Substitutions in a designed binder for ScpB

The target is the SMC-Scp complex subunit ScpB, from Betaproteobacteria; the sequence shown may be one domain of it.

Target sequence: MNAAQFKLVLEAALLTSVEPLPLSELKKLSDISLDNTQLETLLEELAADWQGRGVELTRVASGWRFRAKPHMQTYLDRLNPQKPPRYSRAVLETLAIIAYHQPVTRGDIEEIRGVAVSAQILKTLEARGWIDVIGTRDVPGKPELFASTKQLLDDLNLRSLNELPALQEISSLLEPETTAQT

Starting binder, the first parent: SKKLSKKEVFYIAAVLPLILADLNGIDVEELFDPDDEDDDKEENEEMLKFLKSLSEDEKDEILSRVYGKRR

Backbone model:
Amino acid sequence: MNAAQFKLVLEAALLTSVEPLPLSELKKLSDISLDNTQLETLLEELAADWQGRGVELTRVASGWRFRAKPHMQTYLDRLNPQKPPRYSRAVLETLAIIAYHQPVTRGDIEEIRGVAVSAQILKTLEARGWIDVIGTRDVPGKPELFASTKQLLDDLNLRSLNELPALQEISSLLEPETTAQT
Amino acid sequence: SKKLSKKEVFYIAAVLPLILADLNGIDVEELFDPDDEDDDKEENEEMLKFLKSLSEDEKDEILSRVYGKRR
Repeated sequence: MNAAQFKLVLEAALLTSVEPLPLSELKKLSDISLDNTQLETLLEELAADWQGRGVELTRVASGWRFRAKPHMQTYLDRLNPQKPPRYSRAVLETLAIIAYHQPVTRGDIEEIRGVAVSAQILKTLEARGWIDVIGTRDVPGKPELFASTKQLLDDLNLRSLNELPALQEISSLLEPETTAQT
Repeated sequence: SKKLSKKEVFYIAAVLPLILADLNGIDVEELFDPDDEDDDKEENEEMLKFLKSLSEDEKDEILSRVYGKRR
């Protein structure tokens, strides 16, 4: 097996997988000895080979996957009219706090938001697979600690939480008035 | 230990529907539940009105900051 033959194996595995595949799984498919850098180079080459098509090879938190390009969704929805889930501002603010300040308790979220956070909000986010309980805080009551998941990152097409914009970047893009004071 | 302001929470929360709408090829208003009983309708309308006020260039700049050179 040479590198070109292995790229065909990678293409087949990634096109037929329902889940992103991490490098550790993709290495199992190789008859040749590759380190992570060499494998990533092949995957980048494969991604480049697929440019200009209806699907793209991308890296997300859980590994590498093919996906339909975003602007294809209006056509693909005709075959399966699966509407995206809907959210409230309360759900989105709770998710954002967890993503930016994890690990946090329900009480931490309530303090930041200034209002009670219903159990239903947290259940909605857990049902989506976007947050999880990763432990408890060692204080009376043993409150649960929430964190975001790899599934959130995969669903946002992100490799890590660091790809989310910093608070200062968001403020400068969305509120230019913060620098206009006298 | 850093506490987020309500304005900061509003802005970081607004980035999420921009990303989700872009990835699904839909309008951002399709992501909001108009009948959510656990939330204030005025609060949902405030965020939706803010998101709809963004120009395409502003949306593209935010998405570019998220995805960098990949876009």

The structures described here are computed models, and each reported effect on binding rests on a computed interface score, not on an experiment.

1. How does the parent respond to Asn24→Asp at the end of helix 1, Ile26→Asn in the loop that follows, and Met47→Val in helix 2?
Result: This design is predicted to bind much more weakly than the parent, which is kept. In the parent, Ile26 lies against the target's Pro84. Asn26 loses that contact and only grazes Thr74. Asp24, like Asn24, stays at the margin near the target's Pro70 and Gln73, and Val47 still rests on Arg89. Elsewhere, binder Leu4 loses the target's Ile112. A likely contributor is that polar Asn is a poorer partner for Pro84 than greasy Ile, though the three substitutions are not separated.

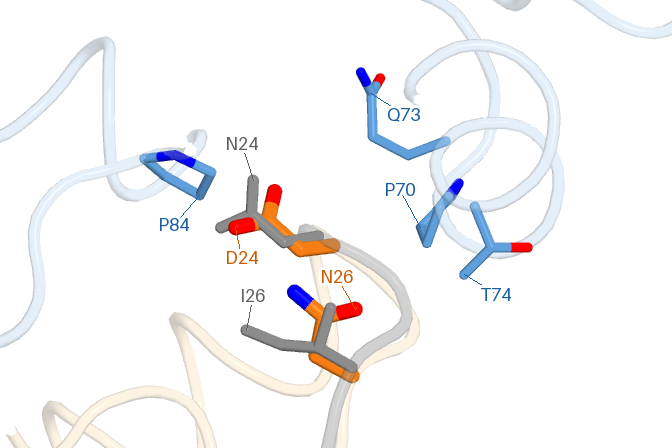
Close-up of Asn24→Asp and Ile26→Asn with the target's Pro70, Gln73, Thr74 and Pro84; the old side chains are gray, the new ones orange and the target's residues blue. Here and below, any dashes link polar atoms that lie close in one sampled model; the discussion ignores those that don't recur across predictions.

2. What follows from Asp38→Tyr in the long loop, Phe50→Tyr in helix 2, and Leu54→Ala in the loop after it?
Result: The parent stays in place, because this design is predicted to bind more weakly. Tyr38 gains a contact with the target's Gln120, and Tyr50 keeps Phe50's place against Leu174. Ala54 gives up the slight touch that Leu54 had on the same Leu174. Further away, binder Lys69 gains hydrogen bonds to the backbone of the target's Asn162 and Leu164, while binder Tyr67 loses its hydrogen bond to the backbone of Leu156. One possible reason is that the hydroxyl of Tyr50 suits greasy Leu174 less well than plain Phe does, but the blame cannot be assigned.

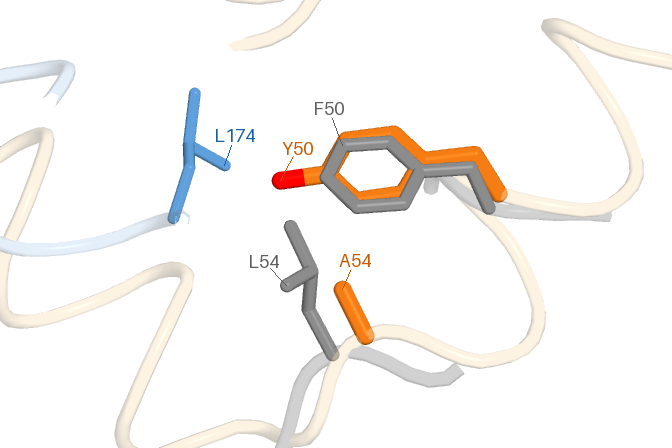
Close-up of Phe50→Tyr and Leu54→Ala beside the target's Leu174.

3. What do Tyr11→Asp in helix 1, Glu43→Ile in helix 2 and Tyr67→Ser in helix 3 do together?
Result: Weaker binding than the parent's is predicted, so none of the three is carried forward. Tyr11 rests on the target's Leu174 and Glu175; Asp11 instead meets Ile170 and hydrogen-bonds to Ser171. Ile43 loses Glu43's contacts with the target's Arg89, including a hydrogen bond from the binder's backbone. Tyr67 hydrogen-bonds to the backbone of Leu156 and covers Asn157 and Leu158, whereas Ser67 reaches nothing lastingly. The loss of two broad aromatic side chains probably matters, although the share of each substitution is unknown.

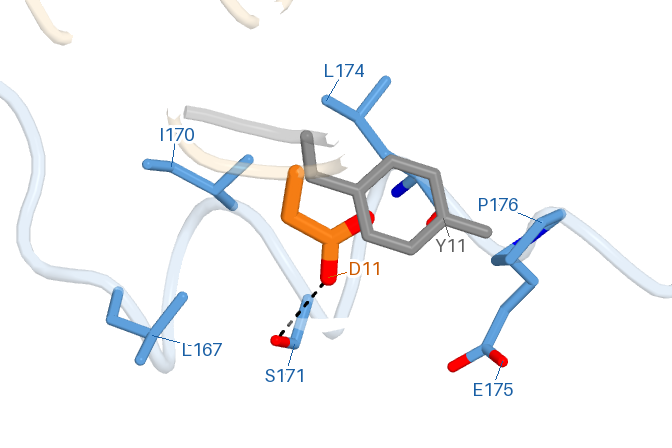
Close-up of Tyr11→Asp with the target's Leu167, Ile170, Ser171, Leu174, Glu175 and Pro176.

4. Can Leu54→Ala, in the loop after helix 2, be combined with Arg70→Lys near the end of helix 3?
Result: The combination is predicted to bind more weakly than the parent, which remains the reference. Arg70 does several jobs: it hydrogen-bonds to the backbone of the target's Asn157, forms a salt bridge with Glu163 and lies along Arg159 despite the like charge. Lys70 keeps the positive charge but holds none of these contacts. Ala54 again drops a slight touch on Leu174. Lys has a smaller charged group than Arg, with fewer ways to hydrogen-bond, which may be why it fails to replace it; the part played by Ala54 stays open.

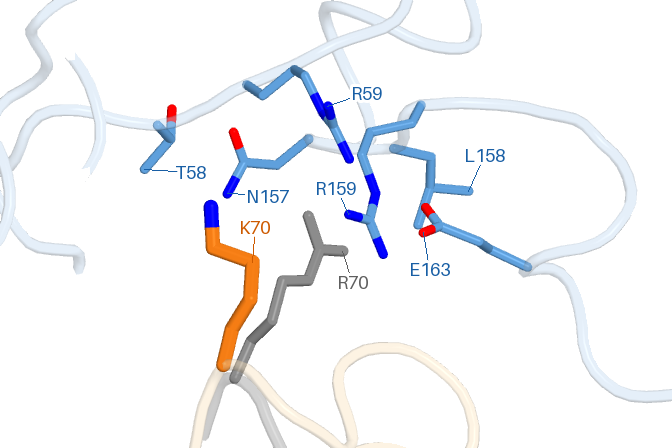
Close-up of Arg70→Lys with the target's Thr58, Arg59, Asn157, Leu158, Arg159 and Glu163.

5. What if two greasy residues of helix 1 become acidic, through Phe10→Asp and Leu23→Glu?
Result: Compared with the parent, this design is predicted to bind more weakly, and it is set aside. Both acids do find partners. Asp10 forms a salt bridge with the target's Arg89, where Phe10 had lain against it, but also sits near the like-charged Glu93. Glu23 forms a salt bridge with Arg67 and still covers Leu156 and Asn157. At the other end of the helix, binder Lys2 loses its backbone hydrogen bond to His101 and Leu4 loses Leu167. The new ion pairs perhaps do not repay the greasy surface given up.

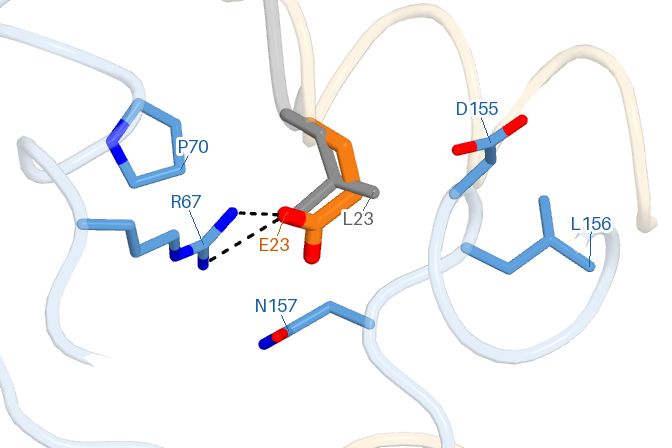
Close-up of Leu23→Glu with the target's Arg67, Pro70, Asp155, Leu156 and Asn157.

6. How much do the modest changes Val9→Ile in helix 1, and Asn44→Asp and Lys49→Asn in helix 2, alter the prediction?
Result: Hardly at all: the design is predicted to bind about as tightly as the parent, which is retained. Ile9 keeps Val9's contacts with the target's Glu93 and Ile97 and adds Ile112. Asp44 still meets Ser88 and hydrogen-bonds to the backbone of Arg89, as Asn44 does. Residue 49 has no lasting contact in either form. The likely reason for the even result is that size and polarity change little where the binder meets the target.

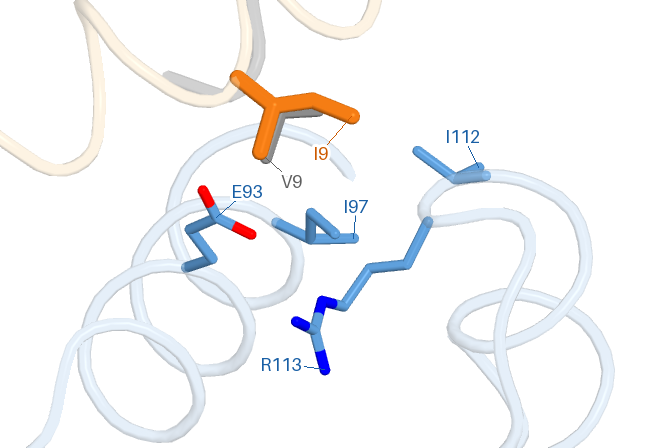
Close-up of Val9→Ile with the target's Glu93, Ile97, Ile112 and Arg113.

7. What is the effect of Leu4→Met, in the loop before helix 1, with Asp22→His near that helix's far end?
Result: This design is predicted to bind more tightly, so it becomes the new parent and both substitutions are carried forward. Met4 keeps the target's His101 and Leu167, exchanges Ile112 for Ile97, and gains a hydrogen bond from its backbone to His101. That bond replaces the one Lys2 made. His22 lies against the target's Pro70, which Asp22 only grazes. The ring of His plausibly covers Pro70 better than a small acid can, but the two substitutions arrive together and the gain cannot be divided.

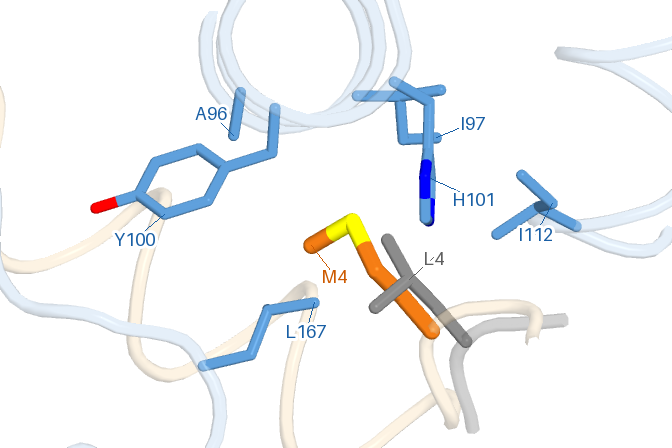
Close-up of Leu4→Met with the target's Ala96, Ile97, Tyr100, His101, Ile112 and Leu167.

8. What becomes of the new parent with Tyr11→Val in helix 1 and Val66→Gly in helix 3?
Result: A much weaker binder than the parent is predicted, and neither substitution is kept. Val11 holds the target's Ile170 and Leu174, as Tyr11 does, and even adds Leu167. Gly66 only skims Pro165, which Val66 covers. Other contacts slip too: Met4 loses its backbone hydrogen bond to His101, Ala13 loses Leu92 and Leu20 loses Tyr87. Gly has no side chain to lay against Pro165, which may explain part of the drop; how much belongs to residue 11 is unclear.

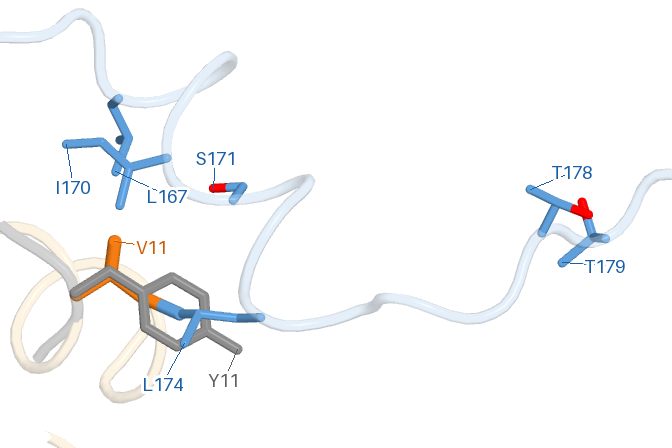
Close-up of Tyr11→Val with the target's Leu167, Ile170, Ser171, Leu174, Thr178 and Thr179.

9. How does the parent take Lys7→Asp and Ala13→Ile in helix 1, along with Arg71→Ala at the chain's end?
Result: Predicted binding is much weaker, and the parent is unchanged. Ile13 keeps the target's Glu93 but trades Leu92 for Ala96. Residues 7 and 71 have no lasting contact before or after. Around them, Met4 loses both its backbone hydrogen bond to His101 and its contact with Leu167, and Val9 loses Ile97. Ile is bulkier than Ala, so it may crowd the helix where it meets the target, but the contacts do not settle which substitution is responsible.

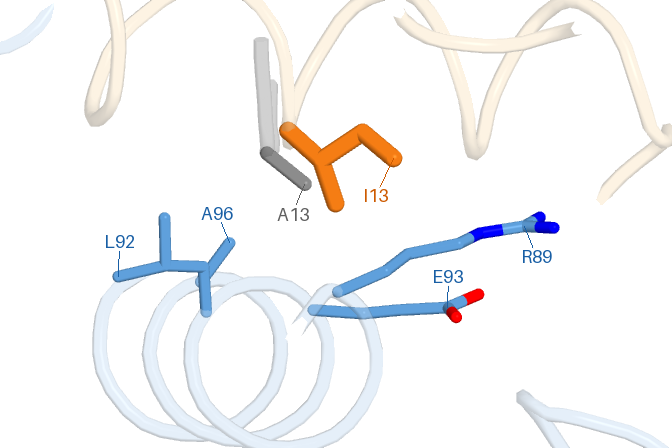
Close-up of Ala13→Ile with the target's Arg89, Leu92, Glu93 and Ala96.

10. What do Lys6→Arg and Glu8→Lys in helix 1 bring when joined by Tyr67→Val in helix 3?
Result: The parent holds its place, since this design is predicted to bind more weakly. Arg6 gains a hydrogen bond to the backbone of the target's Arg113 but comes close to the like-charged Arg89. Lys8 merely brushes Ser171, where Glu8 brushes Leu167 and Ile170. Val67 makes no lasting contact, so the hydrogen bond to the backbone of Leu156 and the cover over Asn157 and Leu158 are gone. Val is smaller than Tyr and its side chain cannot hydrogen-bond, a likely part of the loss.

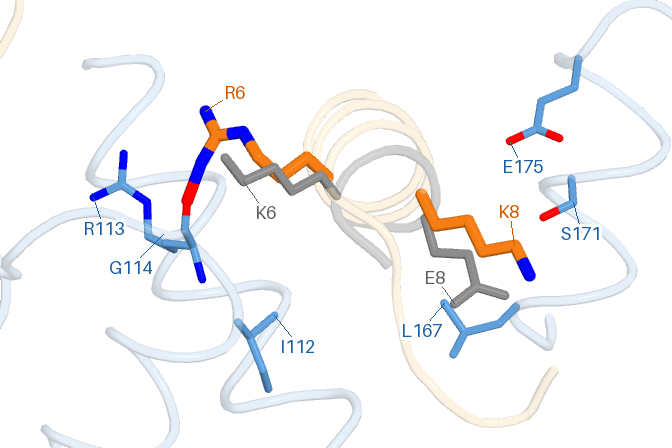
Close-up of Lys6→Arg and Glu8→Lys with the target's Ile112, Arg113, Gly114, Leu167, Ser171 and Glu175.

11. What happens with Leu31→Val and Asp38→Ser in the long loop and Glu43→Lys in helix 2?
Result: Tighter binding than the parent's is predicted; the design becomes the new parent, and all three substitutions are carried forward. Val31 keeps the backbone-to-backbone hydrogen bond with the target's Tyr87 but loses side-chain contact with Pro84 and Tyr87. Ser38 rests on Ile121, where Asp38 only grazes Gln120. Lys43 still lies on Arg89 and adds a hydrogen bond from its backbone, though it sits near the like-charged Arg113. Uncharged Ser may suit greasy Ile121 better than Asp, but the contacts do not fully explain the gain.

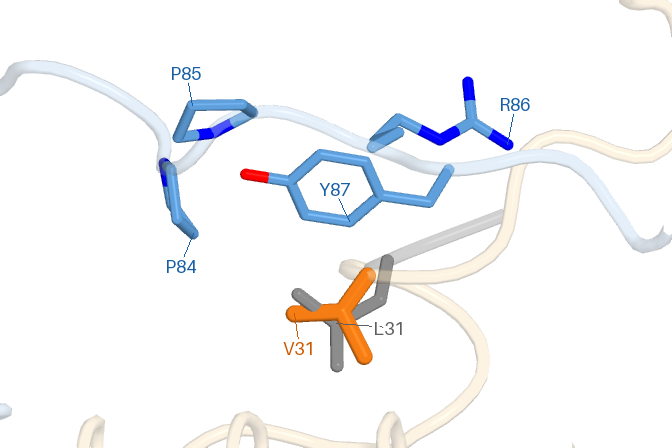
Close-up of Leu31→Val with the target's Pro84, Pro85, Arg86 and Tyr87.

12. Does it matter if Lys3, in the loop before helix 1, becomes Tyr while Asp36, in the long loop, becomes Gly?
Result: Very little, by this prediction: the design binds about as tightly as the parent, which is kept. Lys3 forms a salt bridge with the target's Glu111 and rests on Ile112. Tyr3 gives up both and lies against His101 instead. Gly36 has only a faint touch on Ser88, which Asp36 covers more fully. The aromatic contact with His101 possibly offsets the lost salt bridge.

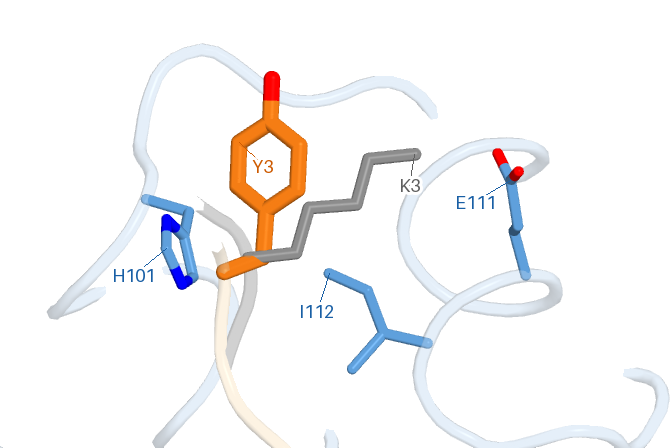
Close-up of Lys3→Tyr with the target's His101, Glu111 and Ile112.

13. What is the result of changing neighbors in helix 1, Phe10→Tyr and Tyr11→Arg?
Result: The pair is predicted to bind more weakly than the parent, and it is not adopted. Tyr10 stays against the target's Arg89, as Phe10 does. Arg11 keeps Ile170, Leu174 and Glu175 and adds a salt bridge with Glu175, while losing Ser171. Nearby, Met4 loses Ile97 and Glu8 loses Ile170. A charged side chain may be a costly neighbor for greasy Ile170 and Leu174, even with a salt bridge in return, but the pair is not tested apart.

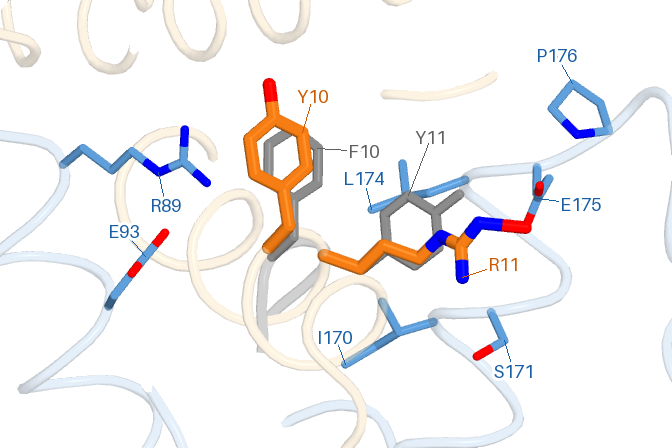
Close-up of Tyr11→Arg and Phe10→Tyr with the target's Arg89, Glu93, Ile170, Ser171, Leu174, Glu175 and Pro176.

14. How does the long loop fare with Phe32→Trp and Asp36→Thr?
Result: It fares worse, with weaker binding predicted than for the parent, which stays. Trp32 still covers the target's Arg89 and Leu92 but loses Ser88 and the hydrogen bond from its backbone to Arg86. Thr36 keeps Asp36's contact with Ser88. At a distance, Met4 loses Tyr100 and Glu8 loses Ile170. Trp is larger than Phe and may not fit the same space without moving the loop.

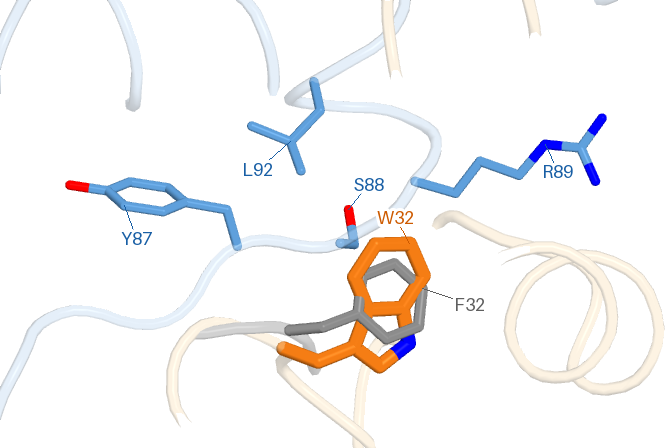
Close-up of Phe32→Trp with the target's Tyr87, Ser88, Arg89 and Leu92.

15. What do Glu61→Arg and Arg65→Val, both in helix 3, change?
Result: Predicted binding is about the same as the parent's, and the parent is kept. Arg61 still rests on the target's Leu173 and adds a hydrogen bond to its backbone. Val65 gives up Arg65's salt bridge with Glu169 but keeps Leu173 and gains Pro165. The new contacts may roughly balance the lost salt bridge.

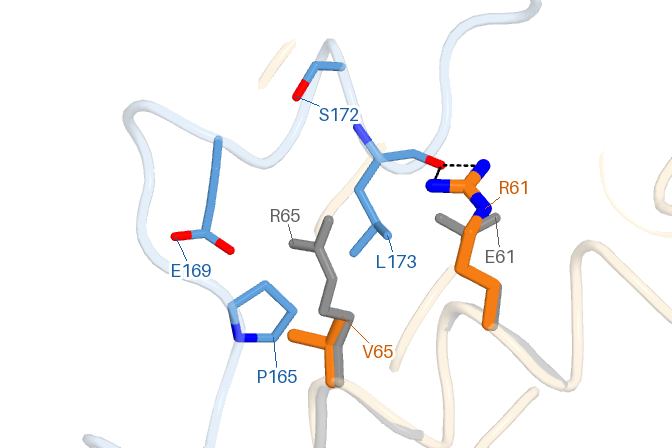
Close-up of Arg65→Val and Glu61→Arg with the target's Pro165, Glu169, Ser172 and Leu173.

The best design overall is the parent set in trial 11. It carries Leu4→Met, Asp22→His, Leu31→Val, Asp38→Ser and Glu43→Lys, and is predicted to bind more tightly than the starting binder.

Final binder sequence: SKKMSKKEVFYIAAVLPLILAHLNGIDVEEVFDPDDESDDKEKNEEMLKFLKSLSEDEKDEILSRVYGKRR

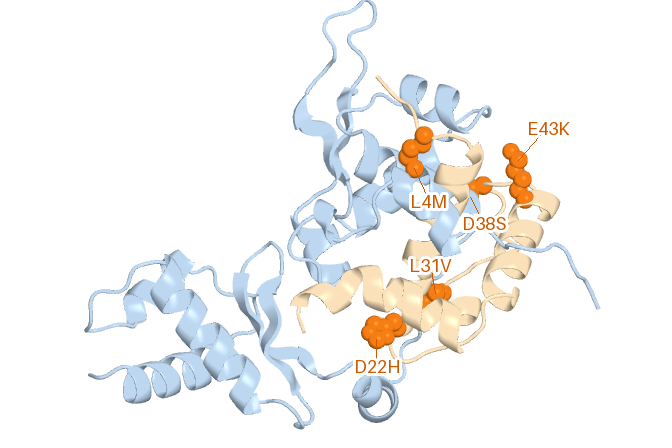
The whole final complex, with the target pale blue, the binder pale orange and the side chains that differ from the start shown as orange spheres.

What does this target want from a binder? The predictions favor a greasy face on helix 1. Phe10 lies on the target's Arg89, Tyr11 on Ile170 and Leu174, and Leu23 on Leu156. Asp, Val and Arg at position 11 all appear in weaker designs, as do Asp and Tyr at position 10 and Glu at 23, each time with other substitutions. Small Ala13 is the safer choice beside Leu92 and Glu93, and either Val or Ile seems to serve at position 9. Met4 belongs to a design that improves, touching Ile97, Tyr100, His101 and Leu167.

In the loops, the predictions favor a greasy Ile26 against Pro84, Phe rather than Trp at position 32, and a residue at 31 that keeps the backbone pairing with Tyr87; Val is enough there. On helix 3, Tyr67 and Arg70 look valuable because their side chains hydrogen-bond to the target's backbone at Leu156 and Asn157, and Arg70 also pairs with Glu163. Val66 covers Pro165, and Gly there is best avoided. Positions 3, 61 and 65 appear more forgiving.

The main things to avoid are trading broad greasy or aromatic contacts for a lone salt bridge, and removing side chains that reach the target's backbone. Since every trial combines substitutions, these remain leanings, and whether any of these designs truly binds is unknown.